Designing a minibinder for 5-formyltetrahydrofolate cyclo-ligase

The target is 5-formyltetrahydrofolate cyclo-ligase from Suicoccus acidiformans.

Target sequence: MFMDRKKGIRQDCLAKMQAISPADRTHWQRHMSEALLKLLQSRNVQTLALYYGFAPEFETVQLMAYLKESLPDLNFALPRIEPERQMTFRYFNSKADLETVQKHIQQPKATCTEVKPEDIDLMLVPGLAFQRNGWRIGFGGGYYDRFLAKCPQQTLSLVFPPQLYETGYWEGESHDIRIDEILTMTAEGVTLW

Starting binder: SEFDEWIAELKEMKKKVKNPENKELIEDLIKELEKAKKEGDEDTDAYLYEFYRLLLYVKGSEN

Predicted complex (target, then binder):
């Protein structure tokens, strides 16, 4: 019963994300990227952990290029899936660092240096559906929840308006980890919760 | 079972996609799930992750 509810929410959110117009996507990504840059500067972030995102997700390759222009010393770390459903983060400098797994998933090669969790200053956490109070529904593997339980991080999610659900729309489970902050677009502009 | 539901959904999606590479990806996952079901593999979390990553990838690349 509870698994059926999360499945329905994932399907609903995927449909909403796919329906985002190119104009809205461009507008939202630009303003959210600008706000993230200011946040990284104000917090003196040296190492940003994030993910390899492509539409209908936030397009993070473009984000990294934008951030690097203003913060040339900023380090990026991307997740690598390891045996036994573990996850590591590895420094990422260019597409040459990437390998493709299962023919469509991009991740850093095993030869890329692993980032110590304590050296990550901020982690962008991907997902499909979010609540303002930090509950997140991801892709179902529990990789981020397991990582964050062992290695607490300062966490932020980039959330398009269609991905934001009303507080109480679902209840987090005992193993779910709340996201600390949500960066989104509202009628007032870019908002951080 | 969850495997049966995922396989059925993938078969329906395969009918709708236009990109031959996406059809092949969908077929590959169907075969993997059928094998997992036949062998009694119960690690559904790993397959659930792969399933939704594939859905996301296909939705992005079909446009």
């Amino acid at each position: 019963m509870f698994m059926d509810r999360k499945k329905g929410i994932r399907q609903d959110c995927l449909a909403k994300m796919q329906a985002i117009s190119p104009a809205d996507r461009t507008h939202w990504q630009r303003h959210m990227s600008e706000a993230l840059l200011k946040l990284l500067q104000s917090r003196n972030v040296q190492t940003l952990a994030l993910y390899y995102g492509f539409a209908p997700e936030f397009e993070t390759v473009q984000l990294m290029a934008y951030l690097k222009e203003s913060l040339p010393d900023l380090n990026f770390a991307l997740p690598r899936i390891e045996p036994e459903r573990q996850m590591t983060f590895r420094y990422f400098n260019s597409k040459a660092d990437l390998e493709t797994v299962q023919k469509h998933i991009q991740q850093p090669k095993a030869t890329c240096t692993e980032v110590k969790p304590e050296d990550i200053d901020l982690m962008l956490v991907p997902g499909l559906a979010f609540q303002r109070n930090g509950w997140r529904i991801g892709f179902g593997g529990g990789y981020y929840d397991r990582f964050l339980a062992k290695c607490p991080q300062q966490t932020l999610s980039l959330v398009f308006p269609p991905q934001l659900y009303e507080t109480g729309y679902w209840e987090g489970e005992s193993h779910d980890i709340r996201i600390d902050e949500i960066l989104t677009m509202t009628a007032e502009g870019v908002t951080l919760w | 079972s969850e495997f049966d539901e995922w396989i059925a959904e993938l078969k329906e999606m395969k009918k709708k996609v236009k990109n031959p590479e996406n059809k092949e990806l969908i077929e590959d996952l169907i075969k993997e799930l059928e094998k997992a079901k036949k062998e009694g593999d119960e690690d559904t979390d790993a397959y659930l992750y792969e399933f939704y990553r594939l859905l996301l990838y296909v939705k992005g690349s079909e446009n």

All structures and binding effects described here are computed predictions, not laboratory measurements.

1. The first variant is Y49F, in the binder's third helix, where the tyrosine rests against target F139 and Y143. Predicted binding is essentially unchanged, so the starting design remains the reference. Phenylalanine keeps both neighbors, and binder A46 picks up a contact with target R85. The tyrosine's hydroxyl appears to add little.

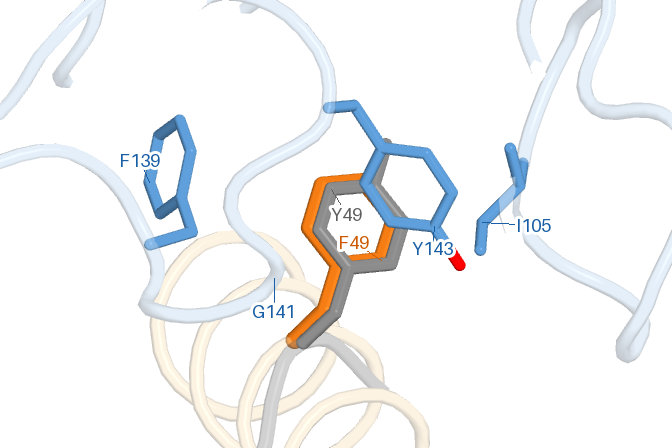
Y49F beside target F139 and Y143, with the old side chain in gray, the new one in orange and target residues in blue. In every panel, a dashed line is a polar contact in that particular model; the discussion ignores those that don't recur across predictions.

2. D45I replaces a third-helix aspartate that forms a salt bridge with target R85. The variant is predicted to bind worse and is dropped. Its placement on the target is too uncertain to read contacts from, but isoleucine cannot pair with arginine's charge and may fit this polar spot poorly.

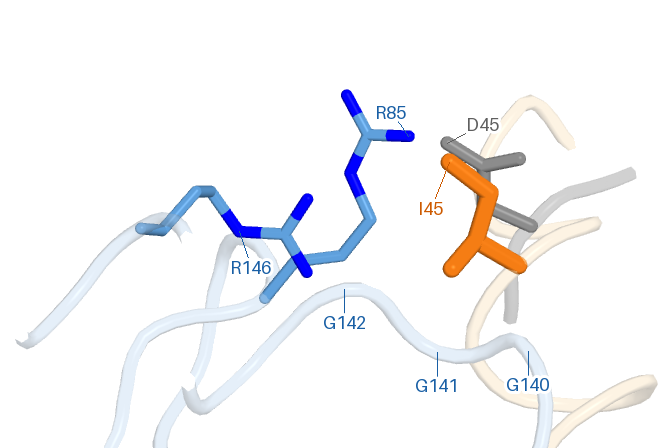
D45I near target R85, G140 and G141.

3. Y49E+E50D changes the tyrosine lying against target F139 and Y143, along with a glutamate that hydrogen-bonds to target Q102. Predicted binding is much stronger, and this becomes the reference. Binder E49 keeps the aromatic neighbors and adds hydrogen bonds to the backbone of target G140 and G141, while the shorter D50 still bonds to Q102. Glycine-rich loops often offer backbone NH groups that suit a carboxylate, a plausible explanation, though neither substitution is tested alone.

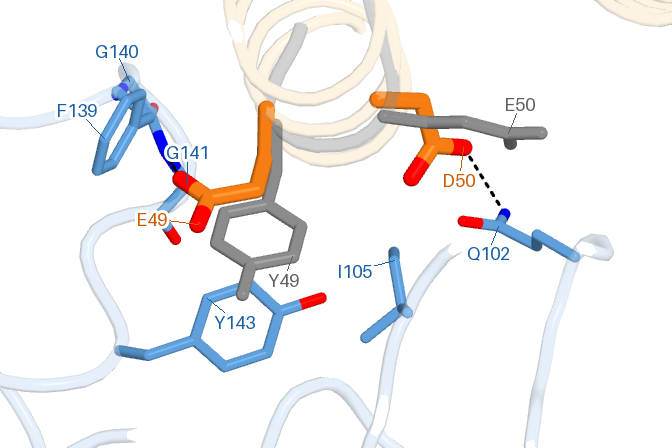
Y49E+E50D with target Q102, F139, G140, G141 and Y143.

4. L25I+D45P alters a second-helix leucine that touches target K103 and H104, plus the aspartate paired with target R85. The reference stays, as the pair is predicted to be very harmful. No reliable binding arrangement emerges. Proline removes the charge and could distort the third helix near its start, but the branched isoleucine may share the blame.

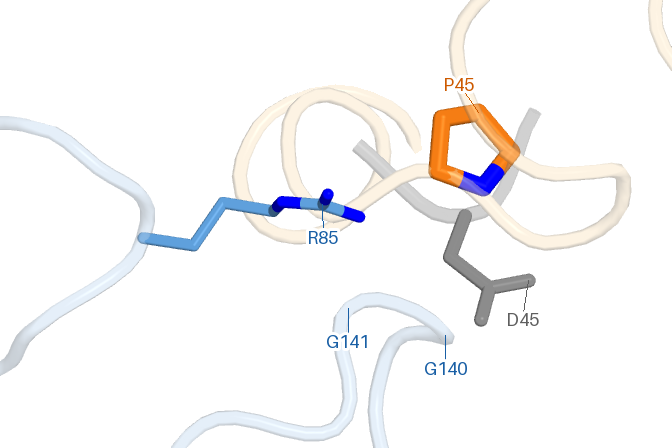
D45P near target R85, G140 and G141.

5. In E9L+L48F, the first-helix glutamate being replaced hydrogen-bonds to target Q11, and the third-helix leucine sits against target G140. This variant is predicted to bind far worse and is set aside. The model cannot place it with confidence. Leucine cannot make the hydrogen bond, and phenylalanine may crowd the glycine loop, so either could be responsible.

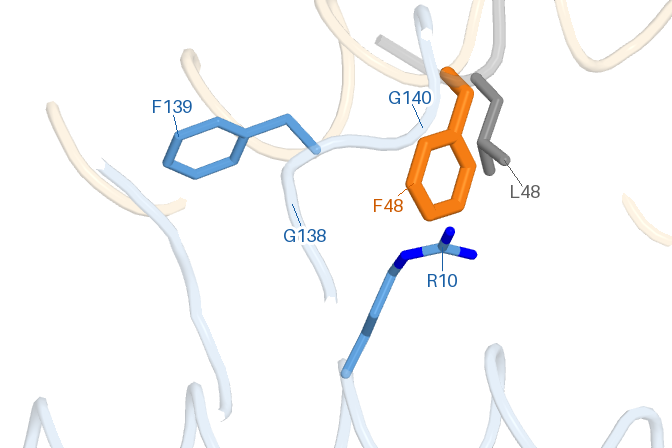
L48F beside target R10, F139 and G140.

6. E9L+L54E again replaces the partner of target Q11, this time together with a third-helix leucine that leans on target H104. Predicted binding is much weaker, and neither substitution is kept. With the complex uncertain, one can only suspect that a charge is unwelcome in the leucine's place. E9L is common to this variant and the previous one, so it could also account for both losses.

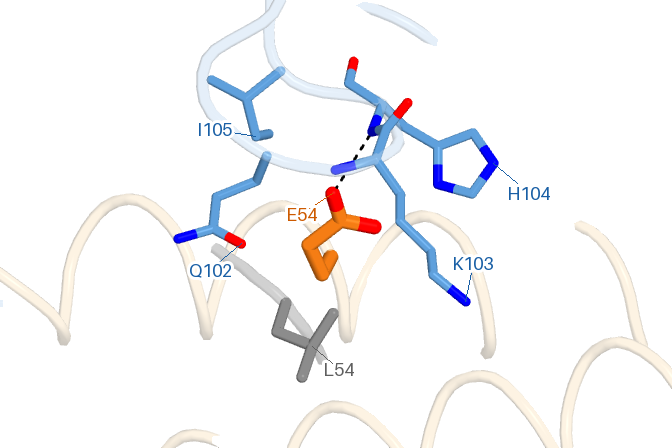
L54E near target Q102, K103 and H104.

7. Y52M+R53I changes the middle of the third helix. The tyrosine contacts target R10, L14 and F139, while the arginine touches F139 and forms a salt bridge with target E57. The combination is predicted to be very harmful and is discarded. Methionine no longer reaches L14, isoleucine trades the salt bridge for contact with target I105, and binder E9 loses its bond to target Q11. Smaller side chains may cover this surface less well, though their separate effects are unknown.

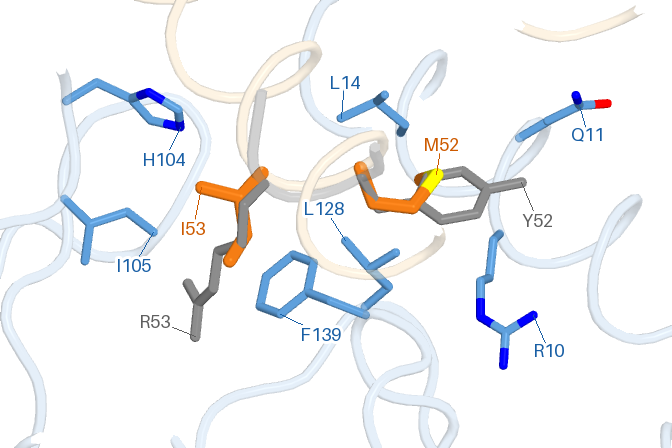
Y52M+R53I with target R10, L14, I105 and F139.

8. Y52F+Y57K replaces two binder tyrosines, the first against target R10, L14 and F139, the second against target F54 and H104. Predicted binding is far weaker, leaving the reference in place. Binder F52 keeps the same neighbors, but K57 touches only H104, and binder E49 loses its bond to target G140 and its close fit against G141. Losing the ring beside F54 is a plausible cause, although the missing hydroxyl at position 52 may matter too.

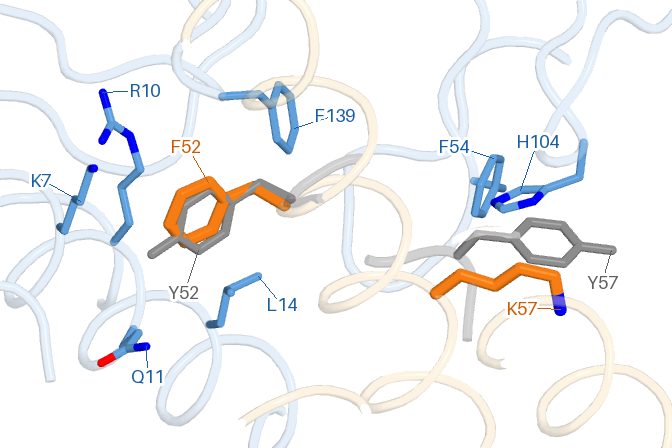
Y52F+Y57K with target R10, L14, F54, H104 and F139.

9. L25G+E49R exchanges the leucine beside target K103 and H104 and the glutamate bonded to the target's glycine loop. The variant is predicted to bind worse and is not adopted. Glycine only grazes H104. Binder R49 lies against target I105 and Y143 without the backbone bonds, and binder R53 gains contact with target F54. A positive charge probably suits the loop less well, but glycine also removes packing and can loosen a helix.

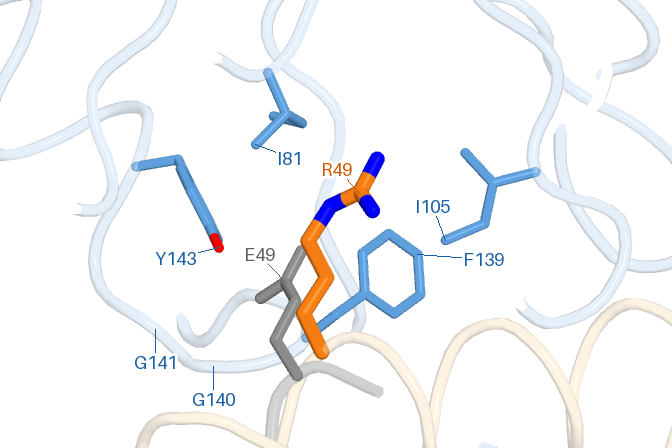
E49R among target I105, F139, G140, G141 and Y143.

10. D45Y+L56K takes out the aspartate facing target R85 and a leucine nestled among target L14, P56, E57 and F139. Together they are predicted to be very harmful, so the reference holds. The model finds no dependable fit for the binder. Burying lysine in a largely hydrophobic hollow is likely to be costly, and the earlier D45I suggests that losing the aspartate could hurt as well.

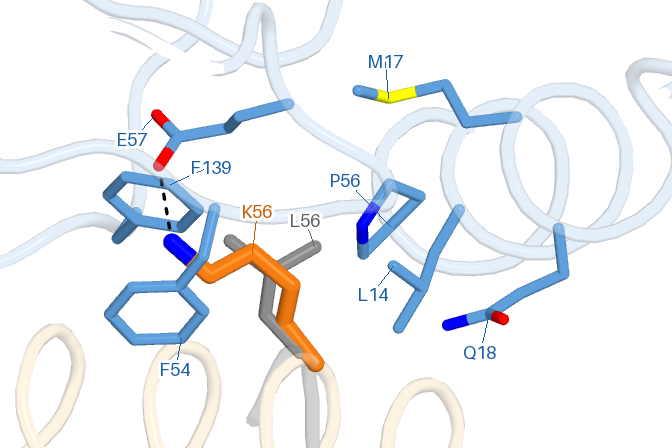
L56K surrounded by target L14, M17, P56, E57 and F139.

11. K59I sits toward the end of the third helix, where the lysine lies along target L14 and Q18. This single substitution is predicted to be helpful and joins the reference. Isoleucine retains both contacts and adds target P56. A branched hydrocarbon likely covers the leucine and proline better than a flexible, charged chain does.

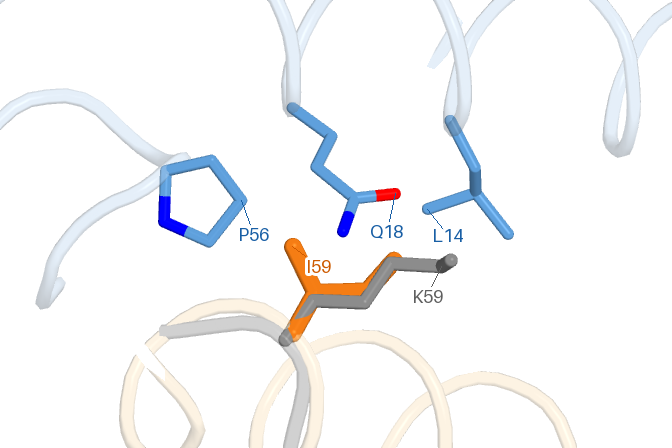
K59I beside target L14, Q18 and P56.

12. E24F replaces a second-helix glutamate that forms a salt bridge with target K103. It is predicted to be harmless but no improvement, and is not kept. The ring makes no lasting contact with the target. Elsewhere, binder L25 lets go of target H104, binder R53 meets target I105, and binder D45 regains a bridge to target R85 that the current reference lacks. The E24 bridge seems dispensable, perhaps because binder D28 can also pair with K103.

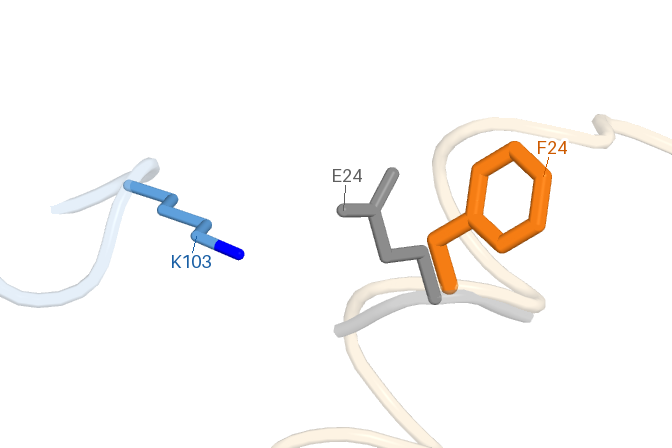
E24F near target K103.

13. E49D shortens the glutamate that touches target F139, G141 and Y143 and bonds to the backbone of G140 and G141. Predicted binding is about the same, so E49 stays. Aspartate still contacts G141 and Y143 but gives up F139 and the hydrogen bonds, while binder D45 and R53 make the same gains as in the previous variant. Those gains may compensate, or an acidic group near the loop may matter more than any particular bond.

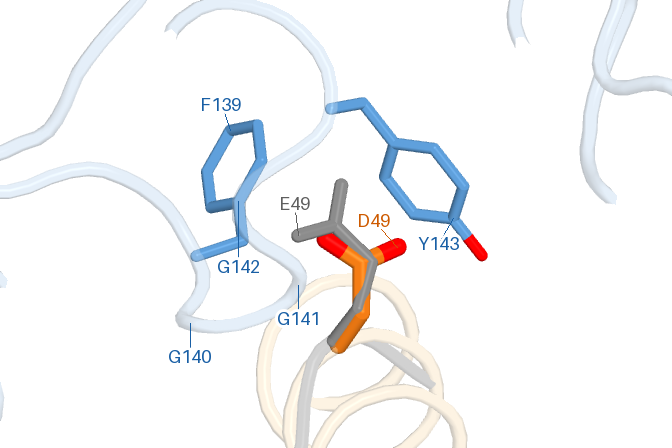
E49D beside target F139, G140, G141 and Y143.

14. L48Q+L55K makes two third-helix leucines polar, one against target G140 and the other against target L14. This variant is predicted to bind better and takes over as the reference. Glutamine stays against G140 and hydrogen-bonds to its backbone, while lysine keeps the L14 contact. Binder D45 now touches target G141, binder L56 reaches target M17, and binder R53 recovers its salt bridge with target E57, which had lapsed. The new backbone bond is an appealing explanation, but the two substitutions share the credit.

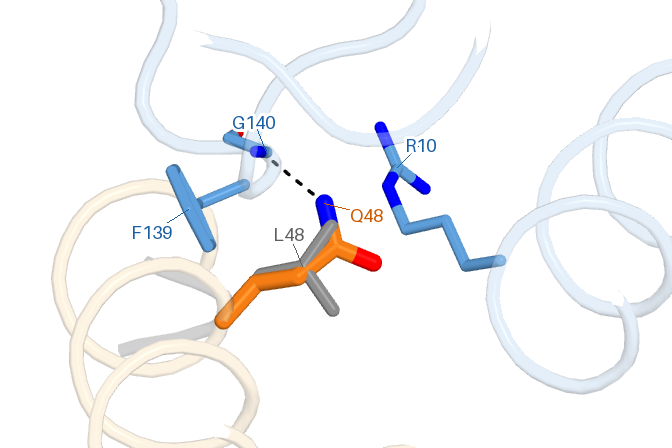
L48Q next to target R10, F139 and G140.

15. R53Y replaces the arginine that pairs with target E57 and touches target F139. Predicted binding hardly changes, and the arginine is retained. Tyrosine spreads across target F54, H104, I105 and F139, but the salt bridge disappears, as does the bond from binder D50 to target Q102. Broader packing seems to offset the lost polar contacts.

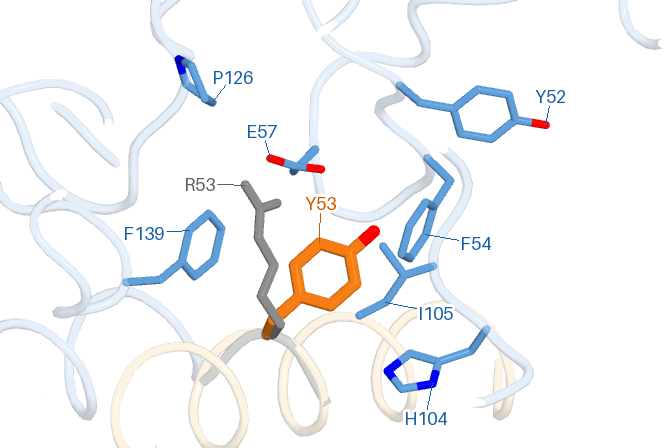
R53Y among target F54, E57, H104, I105 and F139.

The best design overall is variant 14, which carries L48Q+Y49E+E50D+L55K+K59I. It is predicted to bind much better than the starting design, with a confidently modelled interface.

Final binder: SEFDEWIAELKEMKKKVKNPENKELIEDLIKELEKAKKEGDEDTDAYQEDFYRLKLYVIGSEN

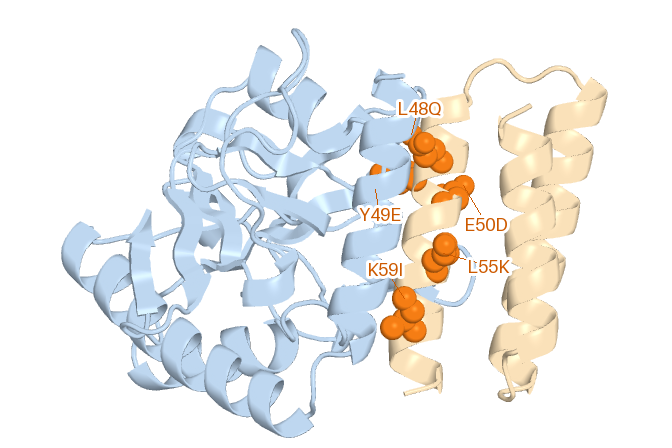
The final complex, with the target in pale blue, the binder in pale orange and side chains that differ from the start as orange spheres.

The predictions favor a binder whose third helix carries most of the interface. Facing the target's G140 and G141 loop, they prefer polar side chains: glutamine at binder position 48 and either acid at 49, alongside aspartate at 50 near target Q102. Aspartate at binder position 45, beside target R85, is worth keeping.

Along the surface formed by target L14, P56 and F139, they favor hydrophobic cover from binder Y52, L56 and I59, with room for lysine at 55. Binder L25, L54 and Y57 rest against target H104. Binder position 53 accepts arginine or tyrosine, and the salt bridge from position 24 looks optional.

The clearest thing to avoid is isoleucine at binder position 45. Variants with proline or tyrosine there, leucine at 9, isoleucine or glycine at 25, phenylalanine at 48, arginine at 49, methionine or phenylalanine at 52, isoleucine at 53, glutamate at 54, or lysine at 56 or 57 are also predicted to bind worse. Those substitutions all come in pairs, so each is a warning whose individual cost remains unknown.